# Nanobody substitutions against a MerR family regulator

Target, a MerR family transcriptional regulator from Streptosporangiales: MSLPMDDEHAALFTVGQVADMLEVQQAFLRRIDTQQVVSPQRSAGGQRRYSRSEIGRIQQVVTMMDQGMTLPAIRHIIELQHQLAEITRERDELAARLAAHTRGSASDERAGEGGDESSR

Starting nanobody: EVQLLESGGGEVQPGGSLRLSCAASGFAFEFHDVSWYRQAPGKQREWVSTISFQGITNYAESVKGRFTISRDNAKNTLYLQMSSLRAEDTAVYYCAKEEGWSEFSKYAEPHVYWGQGTLVTVKP

Modelled complex:
């Protein structure tokens, strides 16, 4: 079992700590949460807690904004990235199933009477 | 307070190699882009290379293929491996942390934190 500070997904950092690390205003962190660009977990007391992974994602948002992107555009980019990842995973799973089916069909064809039939 | 301390400069023959280091402190190094700049005598300071917090590297055309930027976040250290050095590479090399001014920044105005620099001299 890894230590919590070694797990990049462990939600350990407060809004104030993240603002200090990234050198941004706390209001900015709250705004990107409320606009669903980066939404951290909440502690039992309702306080925002960020993981190291989420801090890295917030820095990516800052970089995109410095390049002139708006928060709505960044939200769409993040959503499209998520959709692409899901489609890629699904594509890879289907390709693996197809490969397994093709191997199974070749095995059945060898055992059966279905000899090689020349195309006409 | 942000501190950047360069080392590793010196004199070298043409075609030689040097490795520069920059020890960083006073900020969360792992979450910031960091850069090398250089200033030759009588010239303006020029950008050399940047490495993003994610490890993505970019180089000025004049050094591409000869210089390699890297970082070690565990040691809060930025590196520049310089190879195939030429006379025009003679300069004071600076480590830099650049703060853009944006509505999201905690800073009221743009600021660049510079190290003291380390001198690289490529002998004629």
């Amino acid at each position: 079992m890894s230590l919590p500070m070694d797990d990049e997904h462990a939600a350990l950092f407060t809004v104030g700590q993240v603002a200090d690390m990234l050198e941004v205003q706390q209001a900015f962190l709250r705004r990107i949460d409320t606009q669903q660009v980066v939404s951290p977990q909440r502690s039992a007391g309702g306080q925002r807690r960020y993981s190291r992974s989420e801090i890295g994602r917030i820095q990516q948002v800052v970089t995109m904004m410095d390049q002139g992107m708006t928060l709505p555009a960044i939200r769409h980019i993040i959503e499209l990235q998520h959709q692409l990842a899901e489609i890629t995973r699904e594509r890879d799973e289907l390709a693996a199933r197809l490969a397994a089916h093709t191997r199974g069909s070749a095995s059945d064809e060898r055992a059966g009477e279905g000899g090689d039939e020349s195309s006409r | 307070e942000v501190q950047l301390l360069e080392s590793g400069g010196g004199e070298v023959q043409p075609g030689g190699s040097l490795r520069l280091s920059c020890a960083a402190s006073g900020f969360a190094f792992e979450f910031h882009d960091v850069s090398w700049y250089r200033q030759a005598p009588g010239k303006q300071r020029e950008w050399v290379s940047t490495i993003s917090f994610q490890g993505i590297t970019n180089y000025a055309e004049s050094v591409k293929g000869r210089f390699t930027i890297s970082r070690d976040n565990a040691k809060n250290t930025l590196y520049l491996q310089m190879s195939s050095l030429r006379a025009e590479d003679t300069a004071v090399y600076y480590c830099a942390k650049e703060e853009g001014w944006s509505e999201f920044s905690k800073y009221a105005e743009p600021h660049v934190y510079w190290g003291q620099g380390t001198l690289v001299t490529v002998k004629p």

The site comprised helical surfaces around target Met21 and Arg52 to Asp66, plus the loop from Glu23 to Gln25. Numbering runs sequentially along each chain, without an antibody scheme. All structures and outcomes here were computed, with no affinity measurements behind them. Each candidate was built from and compared with the template, the best design up to that point.

## CDR2 and the contacts around target Glu23

The first candidate combined F53L, E99D and S105I. Binder Phe53 had rested against target Gly56, Gln59 and Gln60, Glu99 had sat near target Glu23, and the Ser105 backbone had hydrogen-bonded to target Gln25. Predicted affinity fell sharply. No reliable pose emerged, and no single substitution could be blamed.

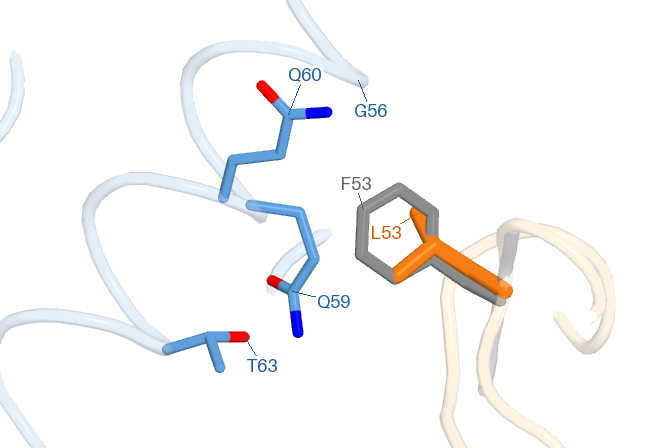
F53L overlaid on the template pose, with the old side chain gray, the new one orange, and target Gly56, Gln59, Gln60 and Thr63 blue. Dashes in these pictures mark polar contacts in a single prediction; the text follows the consensus of the predictions, so the two can differ.

Next came E99T and V112T in CDR3. Binder Glu99 had faced the like charge of target Glu23, while Val112 had no lasting contact. The pair was predicted to stabilize the complex and became the template. Thr99 only grazed Glu23, and Thr112 stayed off the interface. Relief of charge repulsion was the likely reason, although neither substitution was tested alone.

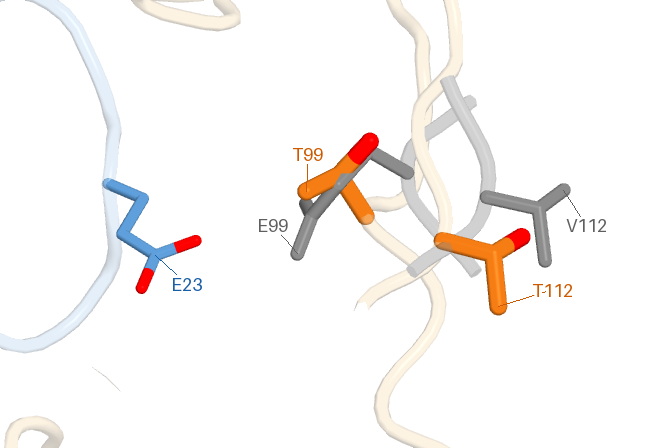
E99T and V112T, with target Glu23.

## CDR1 and the patch around target Leu22

F31R, Q54Y and K106N were tried together. Binder Phe31 had nestled among target Met21, Leu22, Arg52, Ile55 and Gly56, Gln54 had touched target Gln60, and Lys106 had lain against target Glu23, sharing a backbone hydrogen bond. The set was computed to be highly unfavorable. It gave no dependable pose; a charge in the largely nonpolar patch was one possible cause.

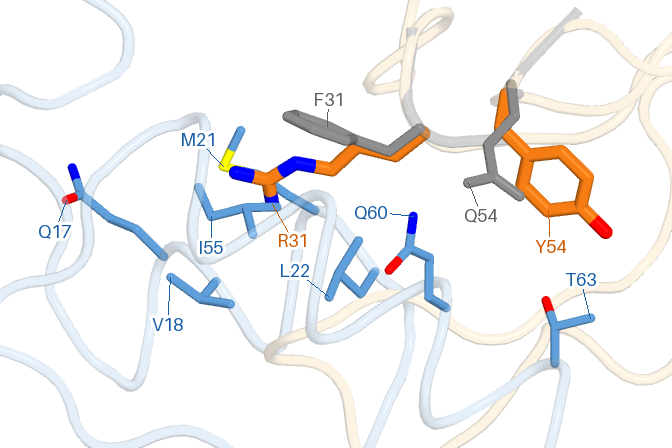
F31R and Q54Y overlaid on the template pose, near target Met21, Leu22, Ile55 and Gln60.

F31M alone replaced the ring on that patch with a flexible chain. This candidate was expected to be a weaker binder. Met31 retained target Leu22 and Ile55 and made a backbone hydrogen bond to Gln59, but the other packing disappeared, as did the salt bridge from binder Glu30 to target Arg52. Methionine probably covered the patch too sparsely.

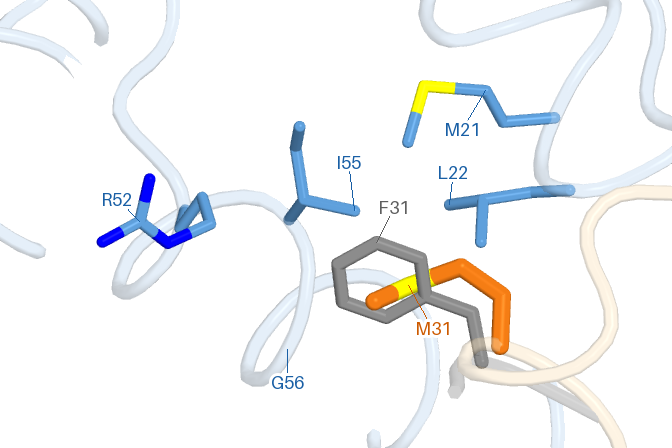
F31M among target Met21, Leu22, Arg52, Ile55 and Gly56.

F31W put a larger ring on the same patch. Predicted affinity rose, and the substitution was carried forward. Trp31 kept all of phenylalanine's partners and added the backbone bond to target Gln59, while binder Glu103 gained a salt bridge with target Arg31. Since methionine had also made the Gln59 bond, broad aromatic packing seemed the better explanation.

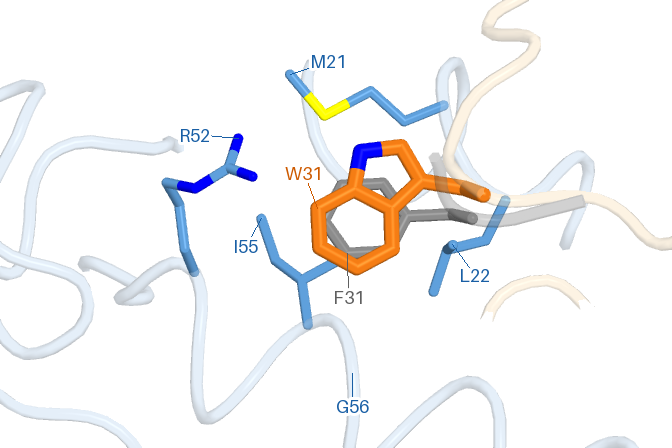
F31W among target Met21, Leu22, Arg52, Ile55 and Gly56.

## The rim and the helix bearing target Gln59

A108P altered a CDR3 residue with no persistent target contact. Predicted affinity hardly moved, so the template stayed. Pro108 made no steady contact either, and the loop apparently tolerated its rigidity.

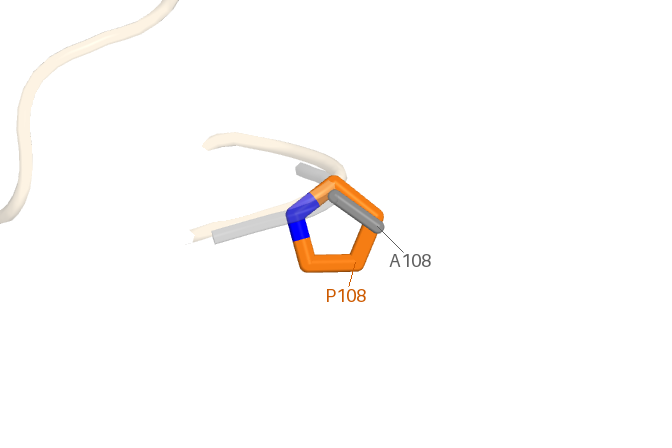
A108P, with no target residue close enough to draw.

A28T and W101S changed binder Ala28, which had leaned on target Met21, and Trp101, which had brushed target Asp66. The pair was computed to be roughly neutral and was not kept. Thr28 still touched Met21 and Ser101 hydrogen-bonded to Asp66, but binder Glu103 lost its salt bridge, perhaps offsetting the gain.

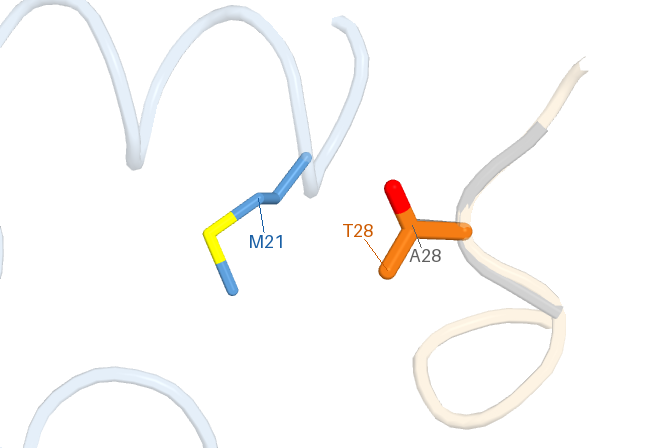
A28T beside target Met21.

F53H exchanged the CDR2 ring lying against target Gly56 and Gln59. It was predicted to destabilize the complex. His53 held only Gln59, binder Trp31 lost target Arg52, and binder Gln54 lost target Gln60. The smaller, more polar ring may have supported its neighbors less well.

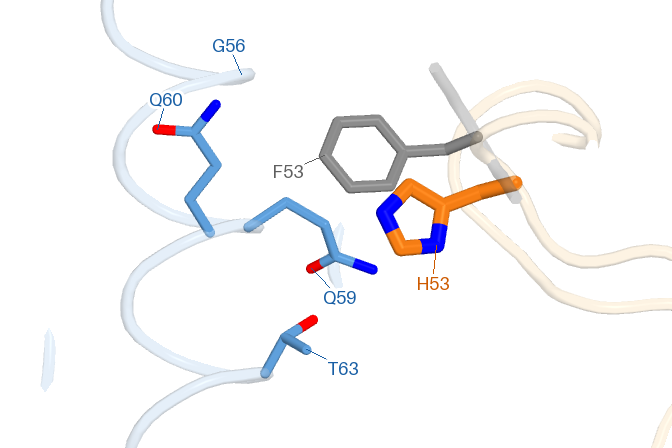
F53H with target Gly56, Gln59, Gln60 and Thr63.

## CDR3 between target Glu23 and Asp66

Another candidate carried F53R, S102D and F104L. Binder Phe53 had contacted target Gly56 and Gln59, and Ser102 had skimmed target Asp66. Binder Phe104 had packed against target Phe28, Arg31 and Met65 while pairing backbones with Gln25. The combination was far inferior by the score. It could not be placed reliably, so lost aromatic packing and repulsion from Asp66 remained guesses.

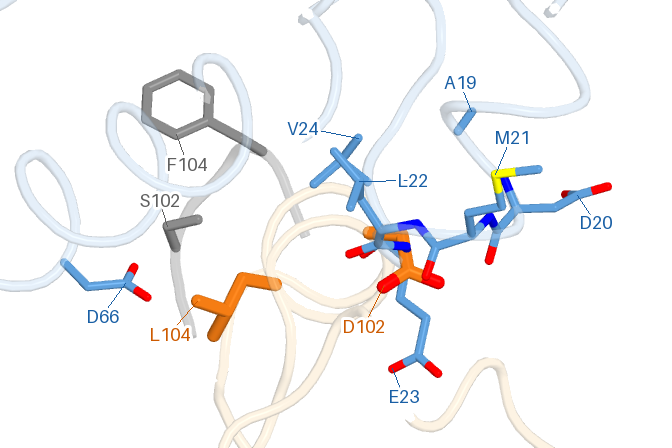
F104L and S102D overlaid on the template pose, with target Ala19 to Val24 and Asp66.

S102G alone removed the side chain of the serine that had skimmed target Asp66. Predicted affinity was essentially unchanged, and the template was retained. Gly102 had no steady contact, while binder Phe104 picked up Asp66. The serine seemed to contribute little.

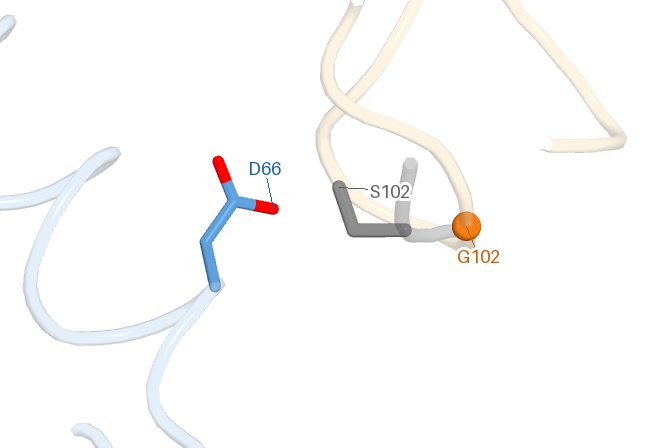
S102G near target Asp66.

A28D, K106Y and Y107W followed. Binder Ala28 had touched target Met21, while Lys106 and Tyr107 had both packed against and hydrogen-bonded to target Glu23. The result was expected to be a much weaker binder. No trustworthy pose was available to explain it, though bulkier rings might have crowded Glu23.

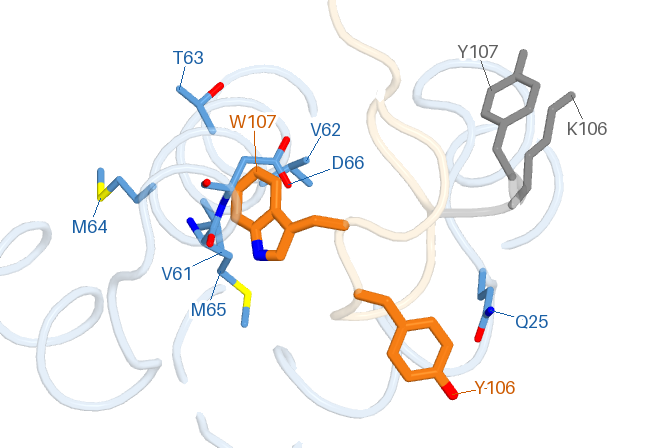
K106Y and Y107W overlaid on the template pose, with target Gln25 and Val61 to Asp66.

W101K, S102G and F104Y changed the two binder residues at the edge of target Asp66 and the ring against target Phe28, Arg31 and Met65. This set was computed to be favorable and became the template. Tyr104 kept the backbone bond with target Gln25, lay against Phe28, Val62 and Asp66, and hydrogen-bonded to Asp66. Binder Lys101 and Gly102 only grazed that aspartate, and Glu103 lost its salt bridge. The new hydroxyl or the positive charge near Asp66 may have helped, but neither was isolated.

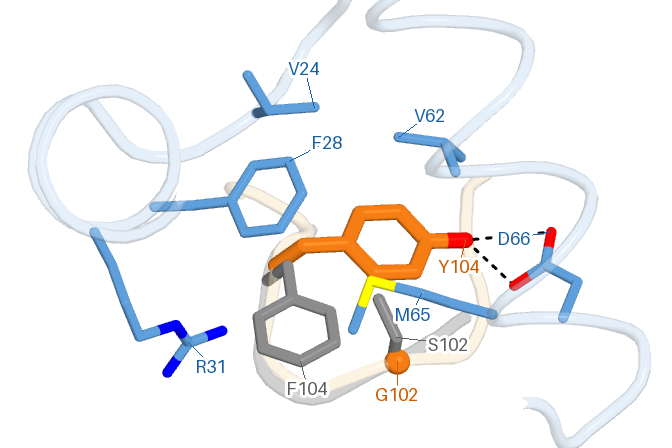
F104Y and S102G with target Phe28, Arg31, Val62, Met65 and Asp66.

## Binder position 104 and the surrounding interface

A28W and Y104H replaced the alanine on target Met21 and the tyrosine on target Phe28, Val62 and Asp66. The candidate was about level by the score and was set aside. Trp28 kept Met21 and hydrogen-bonded to target Asp20. His104 touched target Phe28 and Met65 and preserved the Gln25 and Asp66 bonds, which may have made it an adequate stand-in.

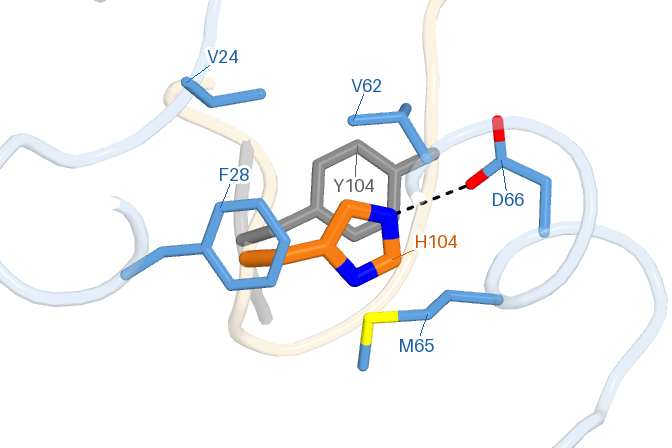
Y104H with target Val24, Phe28, Val62, Met65 and Asp66.

Y104L put an aliphatic side chain in place of the tyrosine bonded to target Gln25 and Asp66. Predicted affinity fell. The pose shifted, with Leu104 lying against target Val62, Met65 and Asp66 and pairing backbones with Met65 instead of Gln25. Binder Glu103, Ser105 and Lys106 also lost their backbone bonds to the target loop, probably outweighing the contacts gained elsewhere.

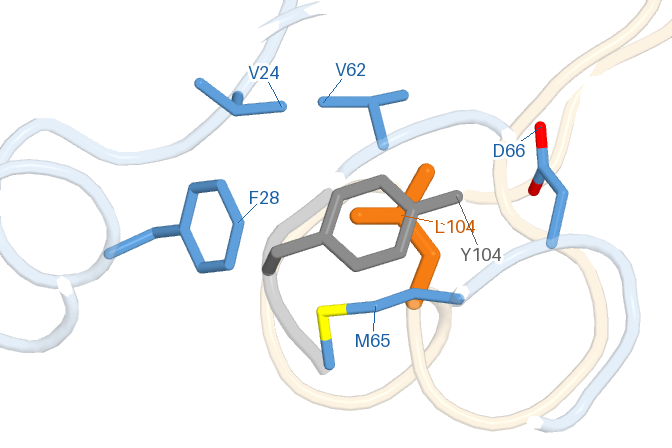
Y104L, with the template overlaid on the new pose, near target Phe28, Val62, Met65 and Asp66.

F53R was then paired with S105N. Binder Phe53 had rested on target Gln59, and the Ser105 backbone had bonded to target Gln25. The pair was predicted to destabilize the complex severely. Both contacts survived, but the pose moved, breaking the bonds from binder Trp31 to target Gln59 and binder Tyr107 to target Glu23, and parting binder Gln54 from target Gln60. Arginine was a plausible culprit, given the other results at position 53, but Asn105 could not be excluded.

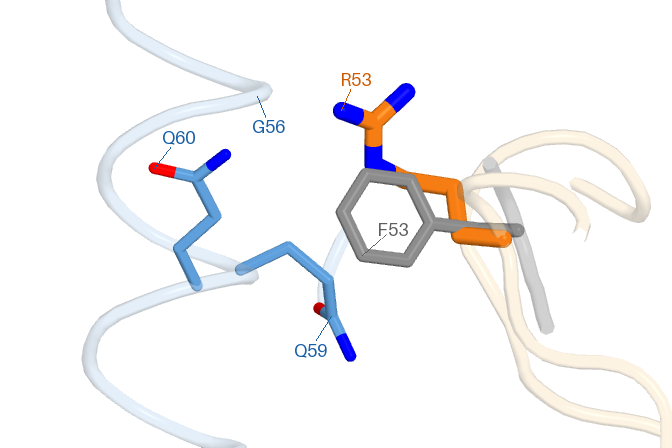
F53R beside target Gly56, Gln59 and Gln60.

Y104G removed the side chain that had covered target Phe28, Val62 and Asp66. Predicted affinity stayed about the same, and the template kept its tyrosine. Gly104 maintained the backbone bond with target Gln25, although binder Glu103 lost its own. Binder Lys101 now engaged Asp66, and Phe53 regained target Gly56. Set beside leucine, this suggested that backbone pairing mattered more than side-chain bulk.

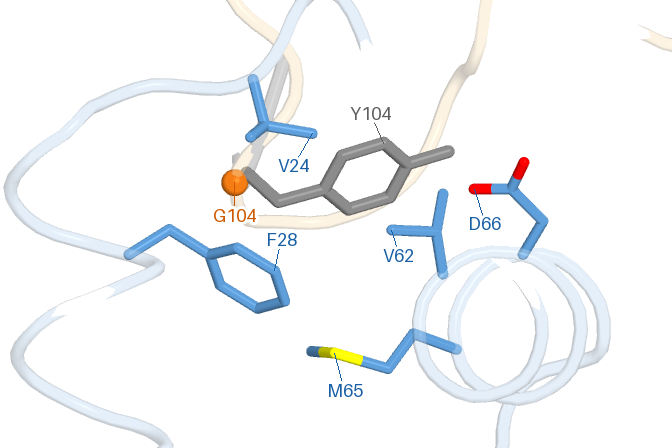
Y104G with target Val24, Phe28, Val62, Met65 and Asp66.

A28V, K97E and Y104I came as a group. Binder Ala28 had touched target Met21, Lys97 had formed a salt bridge with target Glu23, and Tyr104 had linked target Gln25 and Asp66. Predicted affinity fell steeply. With no credible pose, the cause was uncertain, though turning a salt bridge into a pair of like charges was a natural suspect.

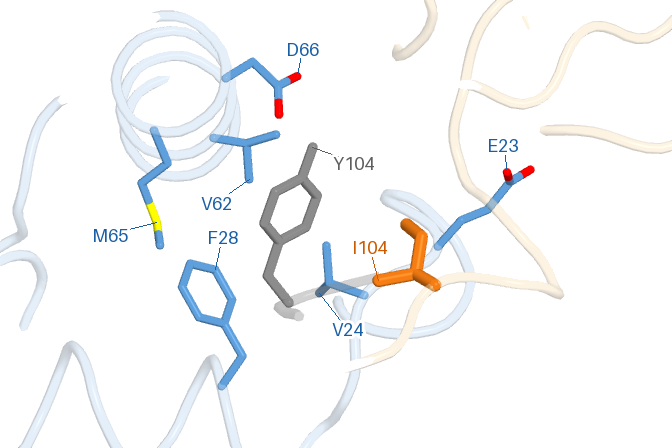
Y104I overlaid on the template pose, near target Glu23, Phe28, Val62, Met65 and Asp66.

## The whole interface

The best design carried F31W, E99T, W101K, S102G, F104Y and V112T. It was expected to be a much stronger binder than the start, with moderate confidence in its modelled interface.

Its sequence: EVQLLESGGGEVQPGGSLRLSCAASGFAFEWHDVSWYRQAPGKQREWVSTISFQGITNYAESVKGRFTISRDNAKNTLYLQMSSLRAEDTAVYYCAKETGKGEYSKYAEPHTYWGQGTLVTVKP

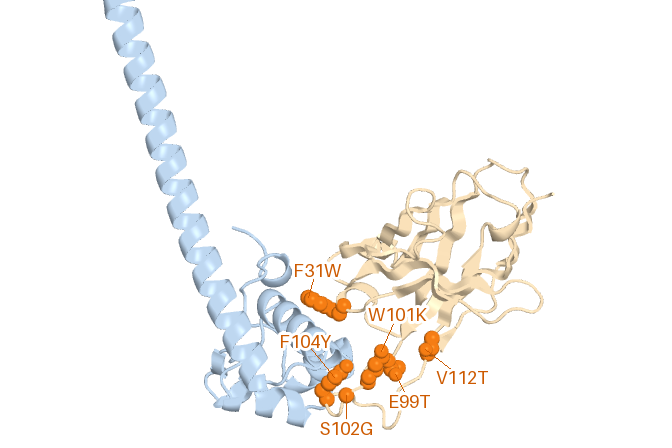
The final complex, with the target pale blue, the binder pale orange, and side chains that differ from the start as orange spheres.

The predictions favored a broad aromatic at binder position 31, ideally tryptophan, over target Met21, Leu22 and Ile55, with phenylalanine at binder position 53 beside target Gln59. Around target Glu23, they favored designs that kept binder Lys97, Lys106 and Tyr107 and had a neutral residue at 99, although those positions were only changed in combinations.

They also favored keeping the binder's backbone at 104 to 106 bonded to the target loop. Tyrosine, histidine and glycine at 104 all allowed this, whereas leucine did not. By these predictions, the things to avoid were acidic side chains near target Glu23, smaller or charged replacements for the rings at binder 31 and 53, and substitutions that pulled CDR3 away from target Gln25.